# A minibinder for a DUF192 protein from Chloroflexota

The chemical problem here is to cover exposed aromatic and aliphatic side chains while accommodating the charged and polar groups among them. The target, a DUF192 domain-containing protein from Chloroflexota, presents this mixture on a helix and several loops, and the binder has 63 residues with which to meet it. The structures and outcomes that follow come from structure prediction, and none is a laboratory measurement.

Target sequence: MHIYNRTRQTTLATAARRAQSYKTRLLGLMFQNHLPEGEALLLEPESSIHTFFMRFPIDVLYLDKSYSVLRADPAMPPNRIGPLVTRGCHAVLELPPGTIAATQTEVGDQLSLVSEA

Starting binder: MRRFYQTLEFRDGDEPNSLPVEFSAKAADEIYDDLKATDIERSSHAEVFQQIYDSIEEQMREQ

The predicted pose of the binder on its target:
């Protein structure tokens, strides 16, 4: 799955995975040593995340049902809880650290998700 | 350096799961502080967060 920032005309991910079960949303990236550039984890449905037991920081985007950016948290450190309430949040996108800056992504930007046929 | 251990118990749908985790005292302090300051009951992971909170608190008291 590809994830594009339509507002900035940049690419956030080329190999994104979707986490929908409770187990996959709870675990997130917990057992990985890093998240490779071009990869991402989209937790959907989800309104908040945590980085408990993680081994590396991540960039985090909170998205509404239209995949507009409600909140952007660059370089969120391990062993933290993200905000429990982000009004309108439907999905959370976890990205390699530095991706928000590299793609110039800001609150209010419109994303598009493109699945391979 | 002290290590903390916890086996998390949760359900994925109807499927019971157990997840052992190991973490440093520094990680335990960071996690405990956030959980203490957070309304855990509002999280989608409230049950697991409560397990973590209780376990860290118990292990801290043993020292």
């Amino acid at each position: 799955m590809h994830i594009y920032n339509r507002t900035r005309q940049t690419t956030l991910a080329t190999a994104a995975r979707r986490a929908q079960s409770y187990k996959t949303r709870l675990l997130g990236l917990m057992f990985q040593n890093h998240l490779p550039e071009g990869e991402a984890l989209l937790l959907e449905p989800e309104s908040s995340i945590h980085t408990f037991f993680m081994r590396f920081p991540i960039d985090v985007l909170y998205l509404d049902k239209s995949y507009s950016v409600l909140r952007a948290d660059p370089a969120m450190p391990p062993n933290r809880i993200g905000p429990l309430v982000t009004r309108g949040c439907h999905a959370v996108l976890e990205l390699p650290p530095g991706t928000i800056a590299a793609t110039q992504t800001e609150v209010g930007d419109q994303l598009s998700l493109v699945s391979e046929a | 350096m002290r290590r903390f251990y916890q086996t998390l118990e949760f359900r994925d749908g109807d499927e019971p799961n157990s997840l052992p985790v190991e973490f440093s005292a520094k990680a335990a302090d960071e996690i405990y502080d956030d959980l203490k300051a957070t309304d855990i009951e509002r999280s989608s992971h409230a049950e697991v967060f409560q397990q973590i909170y209780d376990s860290i608190e118990e292990q801290m008291r043993e020292q």

At the start, the binder's two strands reach the target's Tyr22, Lys23, Leu26, Leu27, Phe31 and Phe53. Its first helix lies against the target's Phe52, Phe53 and Asn79 to Ile81, while its second helix and the preceding loop meet the target around Leu26, Glu46 and Phe52. Each round makes substitutions in the running best, initially this design, and is compared with it.

## The first strand and the helices

Round 1 makes R11M, and predicted affinity is essentially unchanged. The binder's Arg11 only grazes the target's Tyr22, as does methionine, so its charge seems to matter little. The starting design remains the running best.

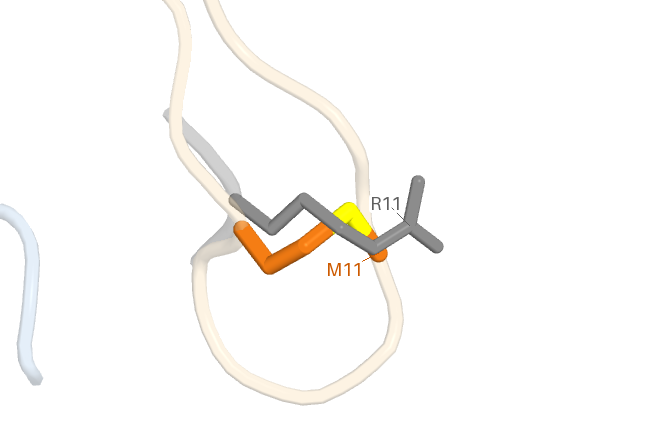
R11M, with no target residue near enough to draw; close-ups show old side chains in gray, new ones in orange and target residues in blue. Dashes in these pictures mark polar contacts in a single prediction; a bond that most other predictions lack is treated as absent in the text.

Round 2 combines I31F + D34Q + T38S + R42E and underperforms badly in silico, with no reliable placement on the target. Before substitution, the binder's Ile31 lies against the target's Phe52, Phe53 and Asn79, and its Asp34 forms a salt bridge with the target's Arg80. The binder's Thr38 covers the target's Ile81 and Leu84, while its Arg42 is peripheral. Added bulk, altered charge and a lost methyl group could each contribute.

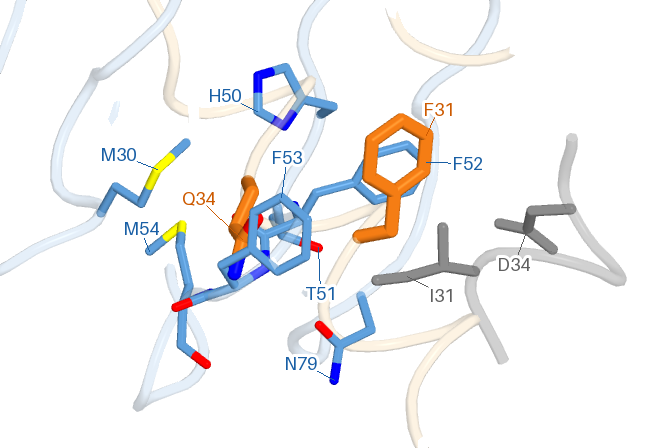
I31F and D34Q, overlaid on the earlier pose near the target's Phe52, Phe53 and Asn79.

L35Y, in round 3, gives a far poorer predicted binder, again without a dependable pose. The binder's Leu35 nestles against the target's Phe52 and Ile81. A rigid ring with a polar tip probably fits badly in this nonpolar space.

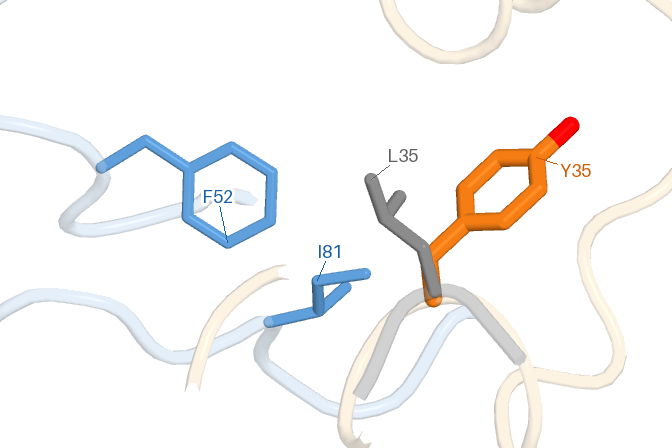
L35Y, overlaid on the earlier pose beside the target's Phe52 and Ile81.

With V48A in round 4, predicted affinity is lower. Like valine, alanine on the binder's second helix touches the target's Leu26, but it presumably buries less of that side chain. The hydrogen bond from the binder's Asn17 to the target's Lys23 also disappears.

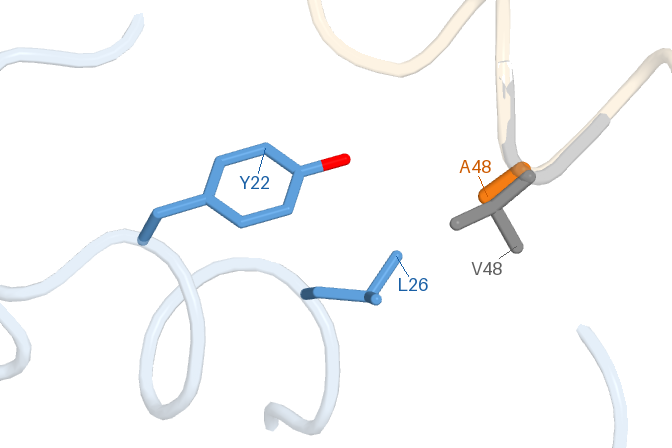
V48A with the target's Tyr22 and Leu26.

Round 5 pairs L19F + I31F, which underperforms in silico by a wide margin. Both rings keep their predecessors' partners: the target's Leu27 and Phe31 for binder position 19, and its Phe52, Phe53 and Asn79 for position 31. The contacts therefore do not explain the drop, though crowding is plausible.

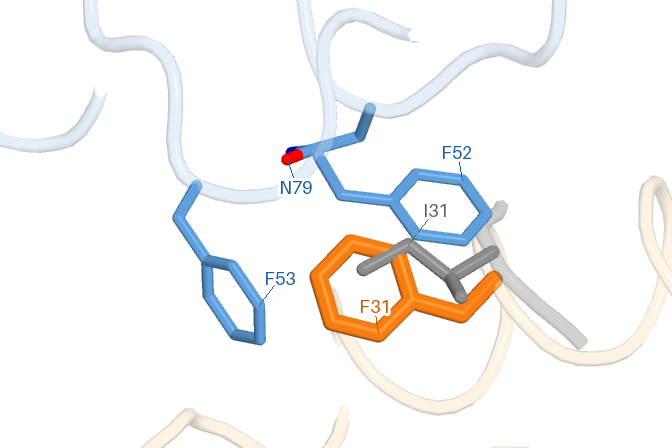
I31F with the target's Phe52, Phe53 and Asn79.

In round 6, F10Y + L35Q gives much lower predicted affinity and no trustworthy pose. The binder's Phe10, which rests on the target's Tyr22, Lys23 and Leu26, acquires a hydroxyl, and its Leu35 gives way to an amide. Either could put a polar group where it cannot be satisfied. Nothing has been carried forward so far.

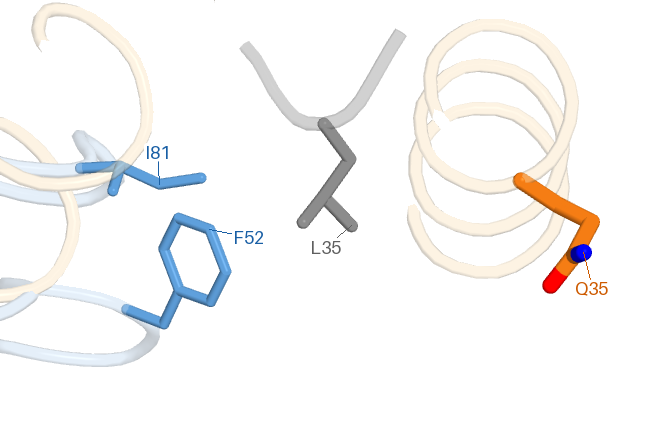
L35Q, overlaid on the earlier pose beside the target's Phe52 and Ile81.

## Around the target's Phe52, Phe53 and Lys23

Round 7 introduces I31M + D34S, which outperforms the starting design in silico and becomes the running best. The binder's Met31 keeps isoleucine's contacts with the target's Phe52, Phe53 and Asn79. Its Ser34 touches the target's Phe52, giving up aspartate's salt bridge to Arg80 and hydrogen bond to the Ile81 backbone. The binder's Leu8 also reaches the target's Phe53. A flexible methionine and a smaller neighbor may let the helix settle against the rings, but their contributions cannot be separated.

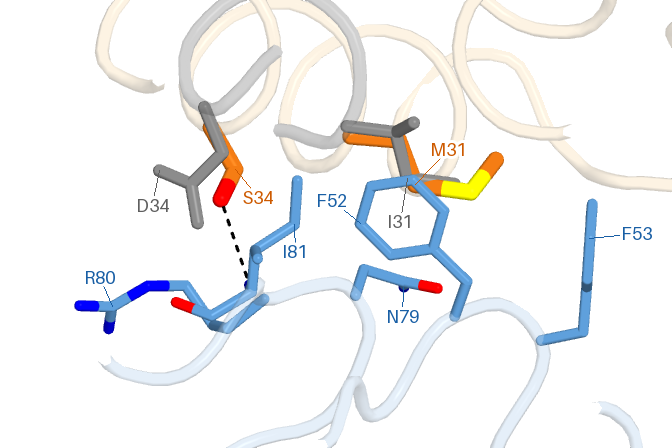
I31M and D34S with the target's Phe52, Phe53, Asn79, Arg80 and Ile81.

L19I + I52V, in round 8, performs about equally in silico and is not kept. The binder's Ile19 still meets the target's Leu27 and Phe31, and its Val52 still meets the target's Phe52 and Phe53. These conservative changes appear tolerable together, although the binder's Asp12 loses its hydrogen bond to the backbone of the target's Lys23.

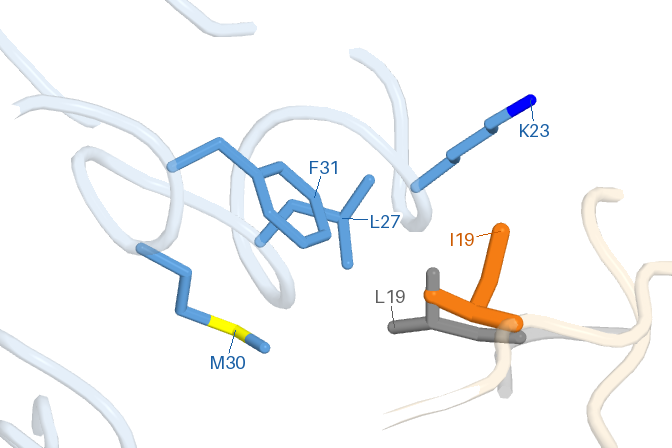
L19I with the target's Lys23, Leu27, Met30 and Phe31.

Round 9 makes R11E + D12K + E30K + F49K, and predicted affinity falls steeply, leaving the binding mode uncertain. Besides reversing a peripheral charge, it removes the binder's Asp12, which hydrogen-bonds to the backbone of the target's Tyr22 and Lys23, and its Glu30, which bonds to the target's Asn79. Lysine also replaces the binder ring lying against the target's His50, Phe52 and Ile81. Repulsion from the target's Lys23 and burial of a charge are both possible causes.

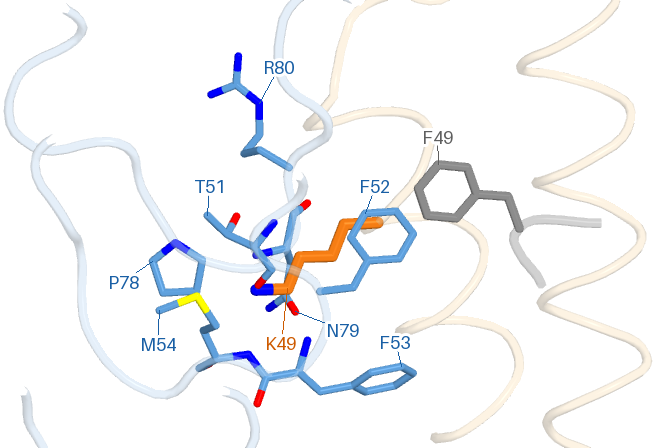
F49K, overlaid on the earlier pose with target residues including Phe52, Phe53 and Arg80.

D12E + S34D, in round 10, is a much poorer predicted binder. The binder's Asp34 regains its bonds to the target's Arg80 and Ile81, and its Ser44 and His45 bond to the target's Glu46. However, the longer Glu12 shifts toward the target's Ser21, keeping the Tyr22 backbone bond but leaving Lys23. The binder's Asn17 also releases the target's Lys23, and its Glu30 loses the bond to the target's Asn79. Either substitution may be responsible, and the restored salt bridge does not compensate.

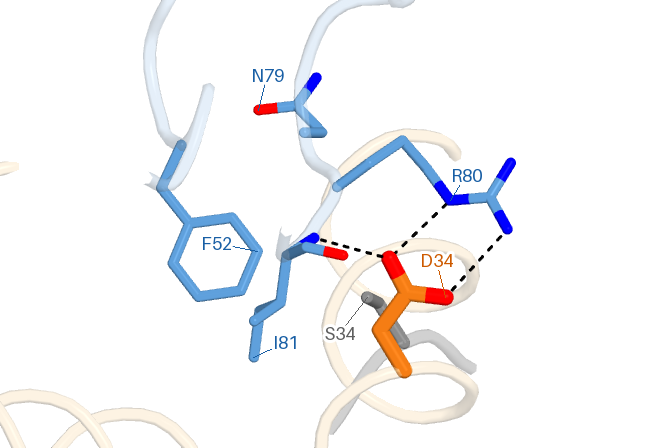
S34D with the target's Phe52, Asn79, Arg80 and Ile81.

Round 11 makes I52V alone, which underperforms in silico. One carbon shorter, valine only brushes the target's Phe52 and Phe53, and the binder's Ser34 loses contact with the target's Phe52. Isoleucine's reach seems useful, although valine held these contacts alongside L19I, so its cost appears to depend on context.

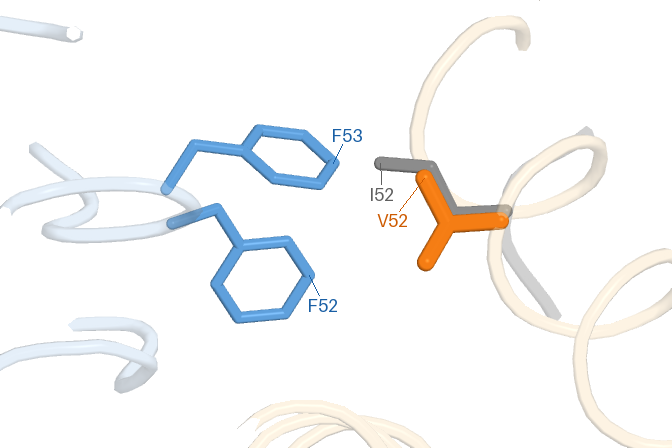
I52V with the target's Phe52 and Phe53.

## Near the target's His50 and Glu46

With M1E + Q6L + A27Q + F49Y in round 12, predicted affinity is higher, and all four enter the running best. Binder positions 1 and 6 make no persistent target contact before or after. The binder's Gln27 rests against the target's Asn79, which alanine hardly reached, and its Tyr49 retains phenylalanine's contacts with the target's His50, Phe52 and Ile81. The binder's Leu8 leaves the target's Phe53. Better coverage of Asn79 may help, but no substitution can be credited individually.

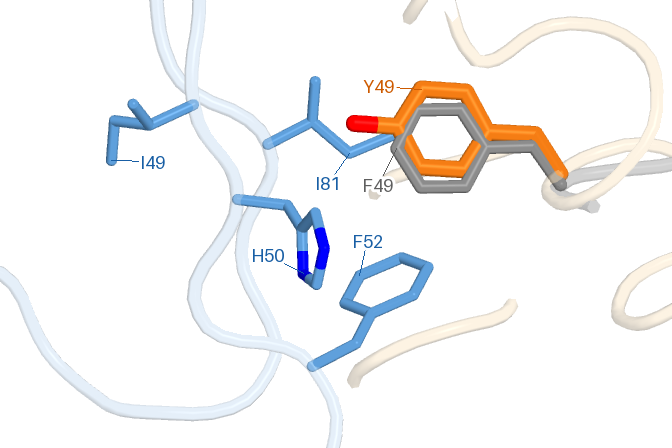
F49Y with the target's Ile49, His50, Phe52 and Ile81.

Round 13 makes H45V, a poorer predicted binder. The binder's His45, in the loop before the second helix, lies against the target's Tyr22 and Leu26 and hydrogen-bonds to Tyr22. Valine touches both residues but offers neither a ring nor a polar group, and either loss could explain the decline.

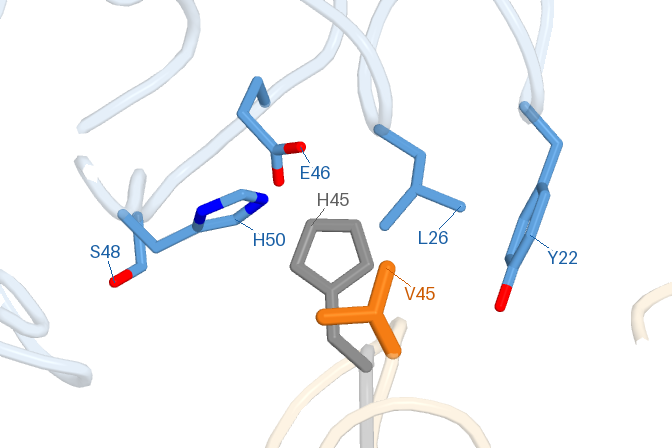
H45V with the target's Tyr22, Leu26, Glu46, Ser48 and His50.

H45Y, in round 14, outperforms the running best in silico and replaces it. Tyrosine keeps the packing against the target's Tyr22 and Leu26 and extends to its Glu46, exchanging the hydrogen bond to Tyr22 for one to Glu46. A ring with a hydrogen-bonding tip seems well suited to this boundary between nonpolar surface and an acidic residue.

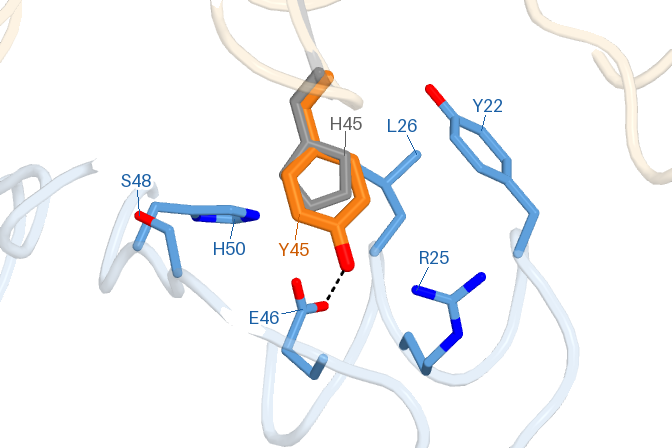
H45Y with target residues including Tyr22, Leu26 and Glu46.

Round 15 combines R11D + S34M + L35Y + Y45F, and predicted affinity is far lower. The binder's Asp11 stays marginal, and its Met34 meets the target's Phe52, Arg80 and Ile81, as serine now does in the running best. Its Tyr35 has no lasting target contact, while its Phe45 adds the target's Arg25 and His50 but loses the bond to Glu46. The binder's Asp12 also loses its backbone bonds, and new contacts from its Arg42 and Ser44 do not make up the deficit. L35Y is the leading suspect, given its effect alone.

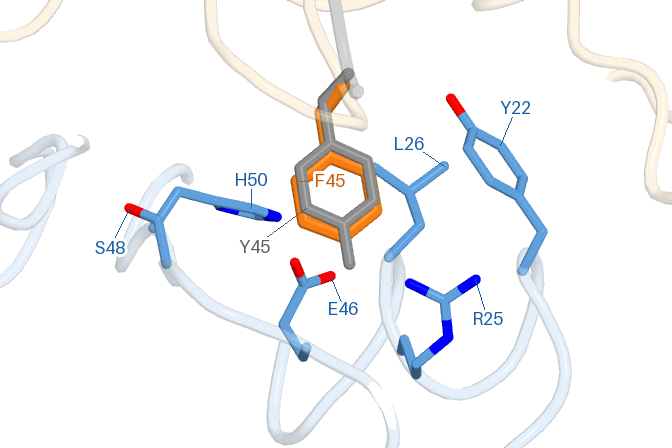
Y45F with target residues including Tyr22, Arg25, Glu46 and His50.

## The aromatic patch and its margins

M31S, in round 16, underperforms severely in silico, and no convincing complex emerges. Serine is probably too short and polar to replace the binder's methionine against the target's Phe52, Phe53 and Asn79.

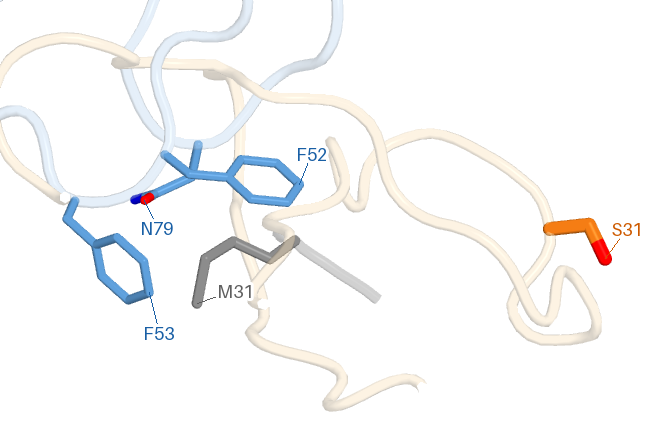
M31S, overlaid on the earlier pose beside the target's Phe52, Phe53 and Asn79.

Round 17 makes D12R + E30F + Y45W + Y49R, a far poorer predicted binder with no well-defined pose. It replaces the binder side chains that hydrogen-bond to the target's Tyr22 and Lys23 backbone, Asn79 and Glu46, and puts a charge where a ring met the target's Phe52. Any of these could be disruptive.

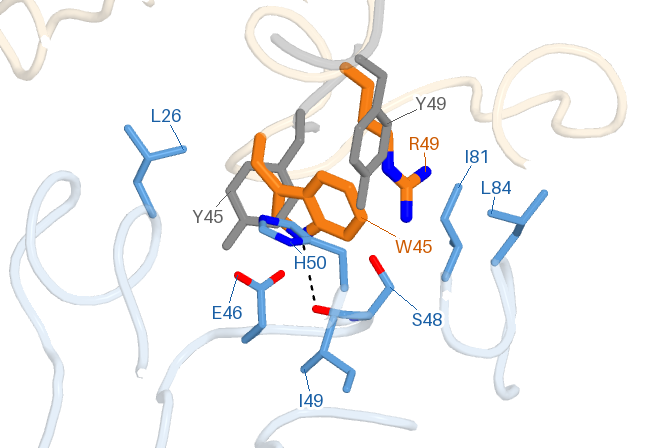
Y45W and Y49R with target residues including Leu26, Glu46, His50 and Ile81.

## What this target wants from a binder

The overall best is the round 14 design, carrying M1E + Q6L + A27Q + I31M + D34S + H45Y + F49Y. Its interface is confidently modelled, and it is a far better predicted binder than the start.

Final binder: ERRFYLTLEFRDGDEPNSLPVEFSAKQADEMYDSLKATDIERSSYAEVYQQIYDSIEEQMREQ

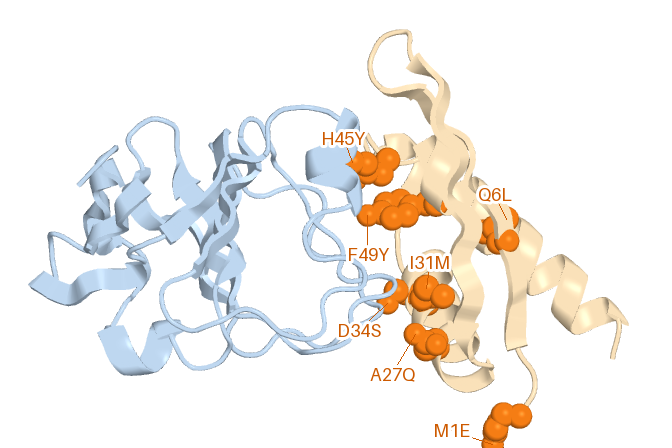
The final complex, with the target pale blue, the binder pale orange and side chains that differ from the start as orange spheres.

The predictions favor well-fitted nonpolar side chains over the target's Phe52, Phe53 and Ile81: methionine or isoleucine at binder position 31, leucine at 35, an aromatic ring at 49 and isoleucine at 52. Against the target's Tyr22 and Leu26, they favor the binder's Tyr45, which also bonds to the target's Glu46, with Val48 covering Leu26. The binder's Phe10, Leu19, Val21, Phe23 and Thr38 complete the packing, though none was varied alone.

At the polar margins, the favored design keeps Asp12 and Asn17 at the target's Lys23, and Gln27 and Glu30 at its Asn79. It has a small serine at position 34 and needs no salt bridge to the target's Arg80.

The clearest things to avoid are tyrosine at binder position 35, serine at 31, valine at 45 and shorter side chains at 48 or 52. Phenylalanine at 31, a positive charge at 49 and replacement of Asp12 are also suspect, though these lower predicted affinity only as parts of combinations, and their individual costs are unknown.